# Side-chain swaps in a minibinder against FAR1-RELATED SEQUENCE 3-like

The target is protein FAR1-RELATED SEQUENCE 3-like from Nicotiana tomentosiformis.

Target sequence: MLSDRGVNLTYMQAWRAKEKALEVLRGHPTDSYSCLPSYLYILEKTYPGSVVKLQKTEDDCFLYAFVALSMSIKGWEHCRPVLVVDGTFLKSAYRGIMLTTSTMDAIGSILPLAYAVVDLENDTSWKWFFVQFKQAYDKKPNMCVVSDQNESILKATSTVYTGMPHYA

Starting binder: SMEALFNEKTSEAKSLLSQLSGEALEDYKKVYDANKKIALDALKKGNEIITKAALSFMVDFIRDAVENQ

The predicted pose of the binder on its target:
């Protein structure tokens, strides 16, 4: 499936989908609610087999959004069983956090696996993230997580995955 | 009108596609075809939000591919 050129184009599309999602969040703070759900719908229809989850509040504002693109899901089969996990503060109307996972393929290229936007980086949001991640990505033998020291990540991975090692 | 926007953006995307070759052209033609269909279906239903989003996605992704050749 992944030739040298085919792997590069797949990774480029995955990275561009991430960057465009960030532009949607940053470009029009008052329009972010209406733009992000539309963007996610388009992504899912453009790349069938992707896992896209959106959780809204009672007021129809998004609370959490999760994306794992089909090309990353297919590529995961060939990657090392290592998840690199990170959370980054966003400057937007939502005052949100971007949660990310990535891995390395056999030739050392970085493959983005999943993105989420959540309200706060806490136990609830990280648990929600890993629940969606588990639905998108099959567990591999000897799978482990690498992240900063973050109690919420540790709790979430322990709750969702039995016996998965976590390294800082 | 939304029909005028559809025609404008599909023409723009086709012009951008012509600047790609090989595997890049093949891959981004799929993005074009998928989003043209999404936009057309949404246009027929009067859904301006989805129509604009699909057209913008299509053009933006293909333009990014051209600029990063």
């Amino acid at each position: 499936m992944l030739s040298d050129r085919g792997v590069n184009l797949t990774y480029m599309q995955a990275w561009r989908a991430k960057e465009k999602a960030l532009e949607v969040l940053r470009g029009h703070p008052t329009d972010s609610y209406s733009c992000l759900p539309s963007y996610l719908y388009i992504l899912e229809k453009t790349y069938p087999g992707s896992v896209v989850k959106l959780q809204k509040t009672e007021d129809d504002c998004f609370l959490y959004a999760f994306v794992a693109l089909s090309m990353s899901i297919k590529g995961w089969e060939h990657c090392r069983p290592v998840l690199v996990v990170d959370g980054t503060f966003l400057k937007s109307a939502y005052r949100g956090i971007m949660l990310t996972t990535s891995t390395m393929d056999a030739i050392g290229s970085i493959l983005p696996l999943a993105y989420a936007v959540v309200d706060l980086e806490n136990d609830t949001s990280w648990k929600w993230f890993f629940v969606q991640f588990k639905q998108a990505y099959d567990k591999k033998p000897n799978m482990c997580v690498v992240s900063d020291q973050n109690e919420s990540i540790l709790k979430a991975t322990s709750t969702v995955y039995t016996g998965m090692p976590h390294y800082a | 009108s939304m029909e005028a926007l559809f025609n404008e953006k599909t023409s723009e995307a086709k012009s951008l596609l012509s600047q790609l070759s090989g595997e890049a052209l093949e891959d981004y033609k799929k993005v074009y075809d998928a989003n043209k269909k999404i936009a057309l279906d949404a246009l027929k239903k009067g859904n301006e939000i989805i129509t604009k989003a699909a057209l913008s996605f299509m053009v933006d992704f293909i333009r990014d591919a051209v600029e990063n050749q």

All structures and effects on binding here are computed predictions, and none has been tested by experiment.

1. Is swapping asparagine 35 to isoleucine, on the binder's second helix, harmful or helpful to the complex? Very harmful, by prediction, so the starting design remains the current lead. Asn35 hydrogen-bonds to the target's Thr46, which an isoleucine side chain cannot do. That bond may be an anchor, though the variant cannot be placed reliably on the target.

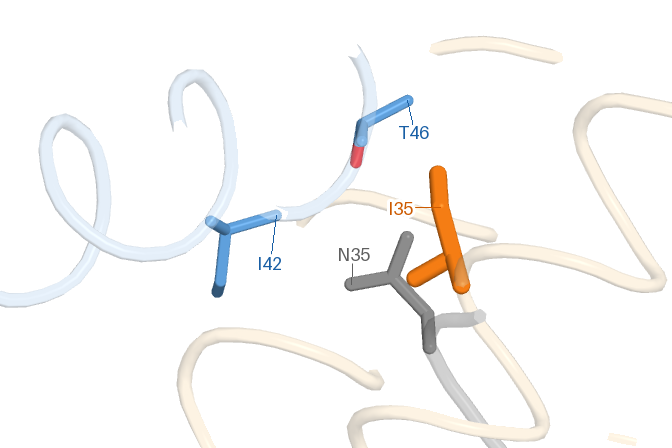
Asparagine 35 to isoleucine, with the old side chain gray, the new one orange, and target residues Ile42 and Thr46 blue. The close-ups each come from a single predicted structure, whose polar contacts are dashed; the description keeps to bonds found in a majority of the models.

2. If we change phenylalanine 57 to glutamine, on the third helix, should the binder improve? No, expect a decline. The ring rests against the target's Tyr39, Ile42, Leu43 and Thr46, while the glutamine variant finds no convincing position. A polar amide probably suits this largely hydrophobic patch poorly.

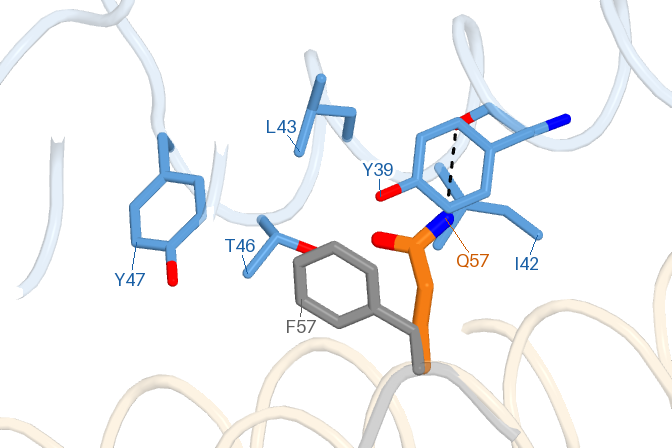
Phenylalanine 57 to glutamine, beside target residues Tyr39, Ile42, Leu43 and Thr46.

3. If we swap alanine 53 to glutamate, also on the third helix, does the binder hold on any differently? Yes, it is predicted to hold better, and this becomes the current lead. Alanine only grazes the target's Ser38 and Ile42, whereas glutamate lies against Tyr39 and Ile42. Its longer carbon stem seems to fill space that a methyl group cannot reach.

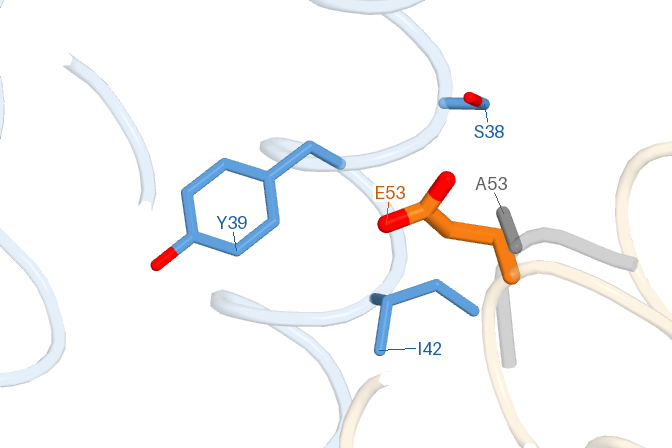
Alanine 53 to glutamate, with target residues Ser38, Tyr39 and Ile42.

4. Suppose we change tyrosine 28 to leucine on the second helix. Would that be an upgrade for binding? No, a predicted downgrade. Tyr28 leans on the target's Gln13, but leucine merely brushes Leu9. The broad ring plausibly offers Gln13 a surface that a shorter, branched side chain lacks.

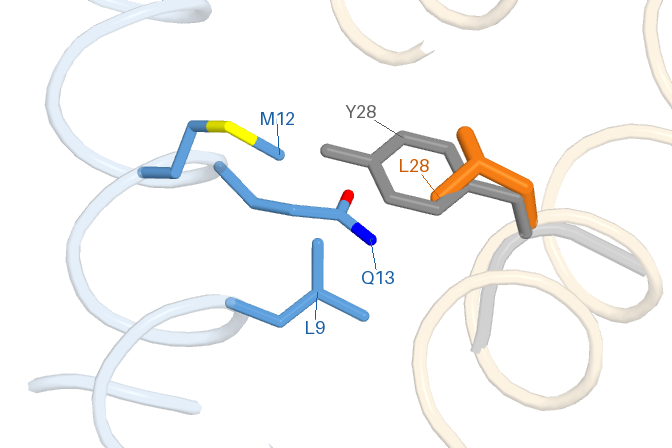
Tyrosine 28 to leucine, near target residues Leu9, Met12 and Gln13.

5. Does swapping its neighbor, aspartate 27 to glutamate, make the binder stickier? Yes, stickier in the model, and Glu27 joins Glu53 in the current lead. Aspartate scarcely reaches the target's Leu9 and Gln13, while glutamate settles against Leu9. The binder's Phe57 also gains contact with target Lys20. Since the charge is unchanged, extra reach is the likely benefit.

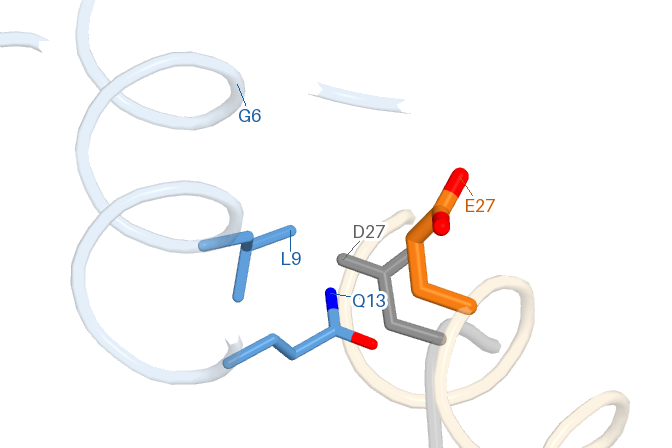
Aspartate 27 to glutamate, with target residues Gly6, Leu9 and Gln13.

6. Could changing serine 56 to aspartate, on the third helix, boost affinity? No, predicted binding stays level, and the swap is not kept. Serine hydrogen-bonds to the target's Lys20. We might expect aspartate to form a salt bridge there, yet it hardly meets the lysine. A new hydrogen bond from binder Glu53 to target Ser38 may offset the loss.

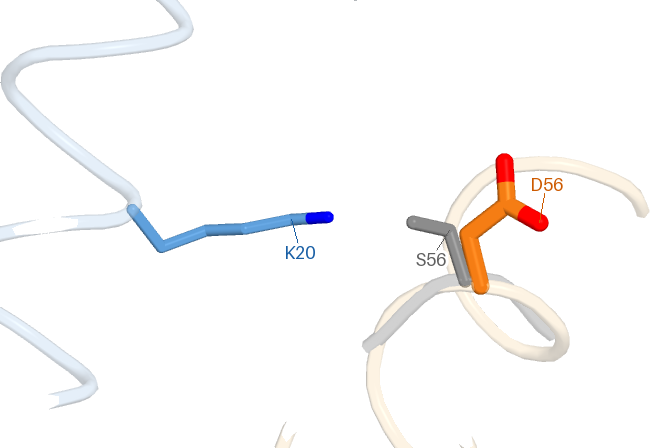
Serine 56 to aspartate, beside the target's Lys20.

7. Does swapping phenylalanine 61 to valine, on the third helix, help or harm the complex? It is predicted to harm it. Phe61 spans the target's Gln13, Arg16, Ala17 and Tyr47, while valine only skims Arg16 and Tyr47. Nearby contacts rearrange, and even a new salt bridge from binder Glu53 to target Lys20 apparently cannot make up for the missing ring.

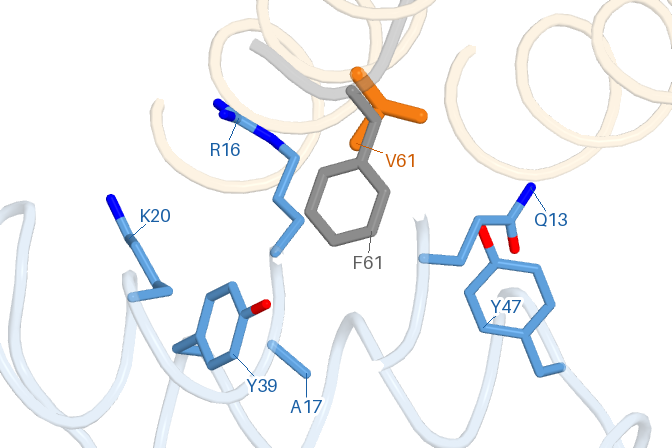
Phenylalanine 61 to valine, among target residues Gln13, Arg16, Ala17 and Tyr47.

8. Should we expect improvement from aspartate 64 to isoleucine, a turn farther along? No, expect weaker binding. Asp64 lies against the target's Arg16 and forms a salt bridge with it, whereas isoleucine contacts Met12. The binder's Asp60 switches its salt bridge from target Lys20 to Arg16, and binder Ser56 and Phe57 also lose Lys20. Two acids seem to serve these basic residues better than one.

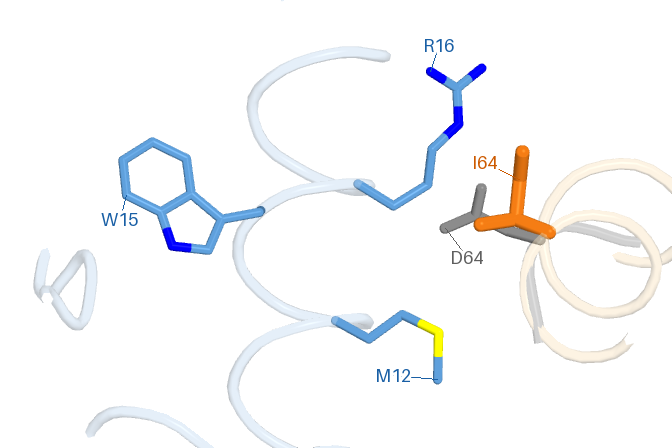
Aspartate 64 to isoleucine, with target residues Met12, Trp15 and Arg16.

9. If we swap lysine 52 to glutamate on the third helix, does the binder's grip change? Not really: the predicted hold is about the same, and the current lead stands. Lys52 rests on the target's Tyr33, while glutamate finds no lasting partner. Neither that contact nor the positive charge appears essential.

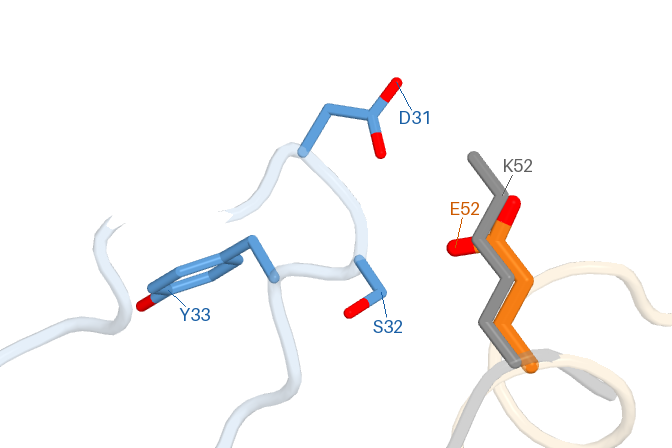
Lysine 52 to glutamate, near target residues Asp31, Ser32 and Tyr33.

10. Suppose we change tyrosine 28 to serine on the second helix. Is that an upgrade? No, computed binding declines. Serine keeps a hydroxyl but loses the contact with target Gln13 and makes no stable replacement. The binder's Ser56 and Phe57 also let go of target Lys20. A hydroxyl without the ring's reach seems insufficient.

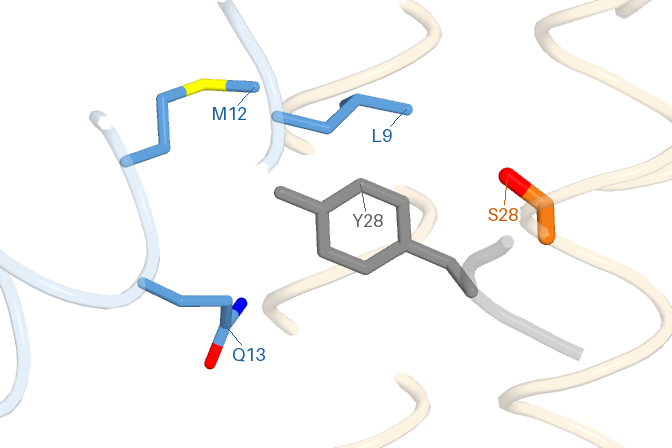
Tyrosine 28 to serine, with target residues Leu9, Met12 and Gln13.

11. Does swapping glutamate 53 to leucine, on the third helix, make the binder stickier? No, it is predicted to be far less sticky. In the current lead, Glu53 touches the target's Ile42 and hydrogen-bonds to Ser34 in a target loop. With leucine the binder sits differently, and residue 53 meets target Tyr39 and Tyr115. Glutamate's polar tip may help specify where the binder docks.

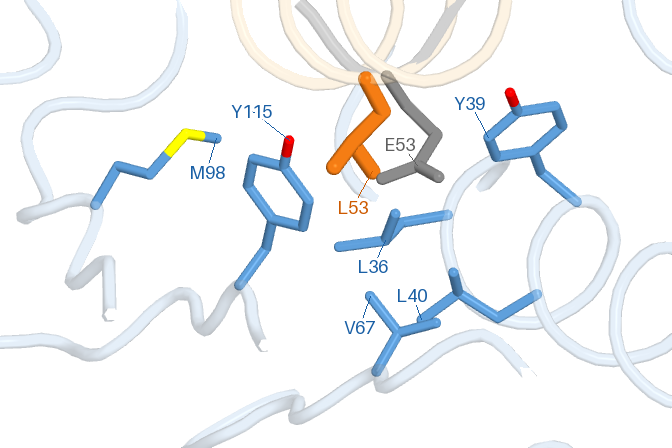
Glutamate 53 to leucine, with the old binder laid onto the new pose near target residues Leu36, Tyr39 and Tyr115.

12. Could changing tyrosine 28 to histidine, on the second helix, strengthen binding? No, predicted binding falls sharply. Histidine trades the contact with target Gln13 for a hydrogen bond to Arg16. Meanwhile, binder Ser56 loses target Lys20, and binder Phe57 loses both Lys20 and Tyr47. Serine at 28 brings the same losses, so the contacts do not explain why this drop is larger.

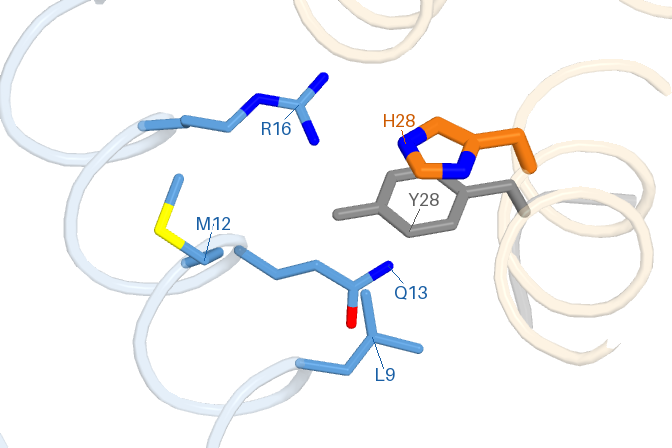
Tyrosine 28 to histidine, beside target residues Leu9, Met12, Gln13 and Arg16.

13. Is swapping glutamate 53 to serine, on the third helix, harmful or helpful? Harmful, in the prediction. Serine makes only glancing contact with the target's Ser38 and Ile42, much as alanine does, and the hydrogen bond to Ser34 disappears. Taken together, the variants suggest that this position needs both length and a polar end.

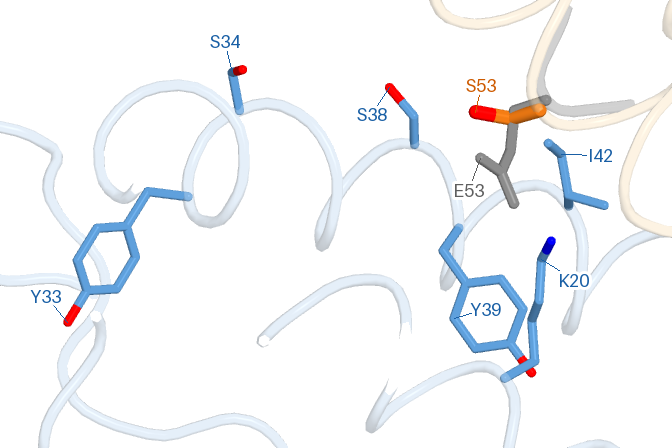
Glutamate 53 to serine, among target residues Ser34, Ser38, Tyr39 and Ile42.

14. If we change phenylalanine 61 to leucine on the same helix, should the binder improve? No, a decline is expected. Leucine retains the target's Gln13 and Arg16 but gives up Ala17 and Tyr47, and binder Tyr28 slips off Gln13. As with valine, hydrophobic character alone seems unable to replace the breadth of the ring.

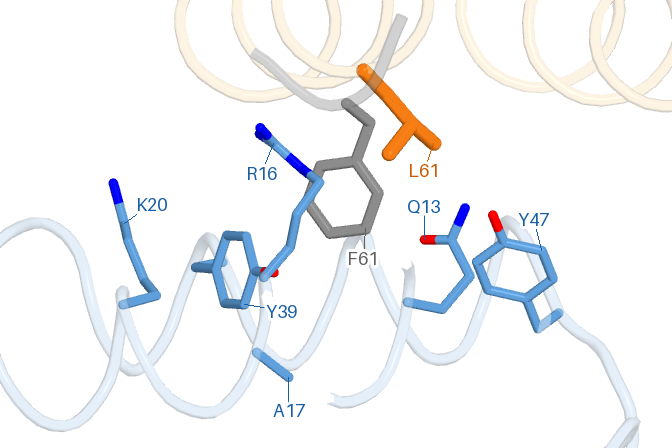
Phenylalanine 61 to leucine, with target residues Gln13, Arg16, Ala17 and Tyr47.

15. If we swap phenylalanine 57 to proline, midway along the third helix, does the binder hold on differently? Yes, its modeled hold is much weaker. Phe57 now reaches the target's Lys20, Tyr39, Ile42, Leu43, Thr46 and Tyr47, while the variant has no dependable docking arrangement. Proline removes the ring and, lacking a backbone amide hydrogen, probably disrupts the helix too.

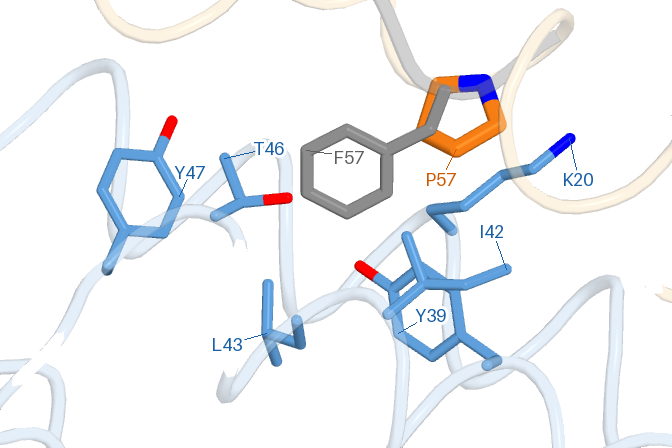
Phenylalanine 57 to proline, among target residues Lys20, Tyr39, Ile42, Leu43, Thr46 and Tyr47.

16. Suppose we change valine 31 to methionine on the second helix. Would that be an upgrade? No, a large predicted downgrade. Valine nestles against the target's Thr46 and Tyr47, which methionine only grazes despite its length. Binder Phe61 also loses Tyr47, and the salt bridge from binder Asp64 to target Arg16 breaks. The longer side chain may push a close-fitting interface apart.

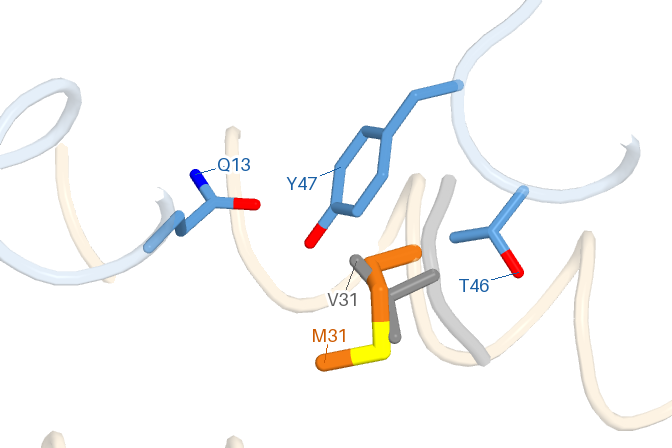
Valine 31 to methionine, beside target residues Gln13, Thr46 and Tyr47.

The best design overall carries alanine 53 to glutamate and aspartate 27 to glutamate. It is predicted to bind far better than the start, and its interface is modeled with confidence.

Final binder: SMEALFNEKTSEAKSLLSQLSGEALEEYKKVYDANKKIALDALKKGNEIITKEALSFMVDFIRDAVENQ

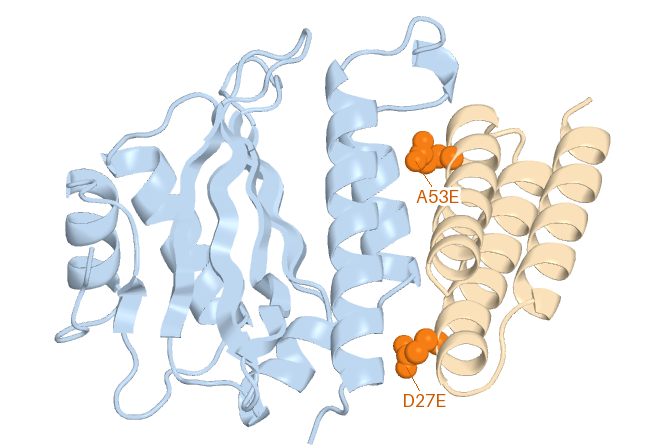
The whole final complex, with the target pale blue, the binder pale orange, and side chains that differ from the start as orange spheres.

So what does this target want from a binder? The predictions favor aromatic rings at the center of the interface: Phe57 on the target's hydrophobic patch around Ile42, Phe61 across target Arg16, Ala17 and Tyr47, and Tyr28 against target Gln13. Facing target Thr46, they prefer a compact Val31 and a hydrogen-bonding Asn35.

Around that center, they favor acids of suitable length. The binder's Glu27 reaches target Leu9, its Glu53 engages target Ile42 and Ser34, and its Asp64 pairs with target Arg16. Binder Asp60 pairs with target Lys20, although no swap tests its importance. Binder positions 52 and 56 accept acids without predicted gain.

The predictions argue against shrinking the rings, putting proline at 57, lengthening position 31 to methionine, shortening position 53, or replacing the polar groups at 35, 53 and 64 with purely hydrophobic side chains.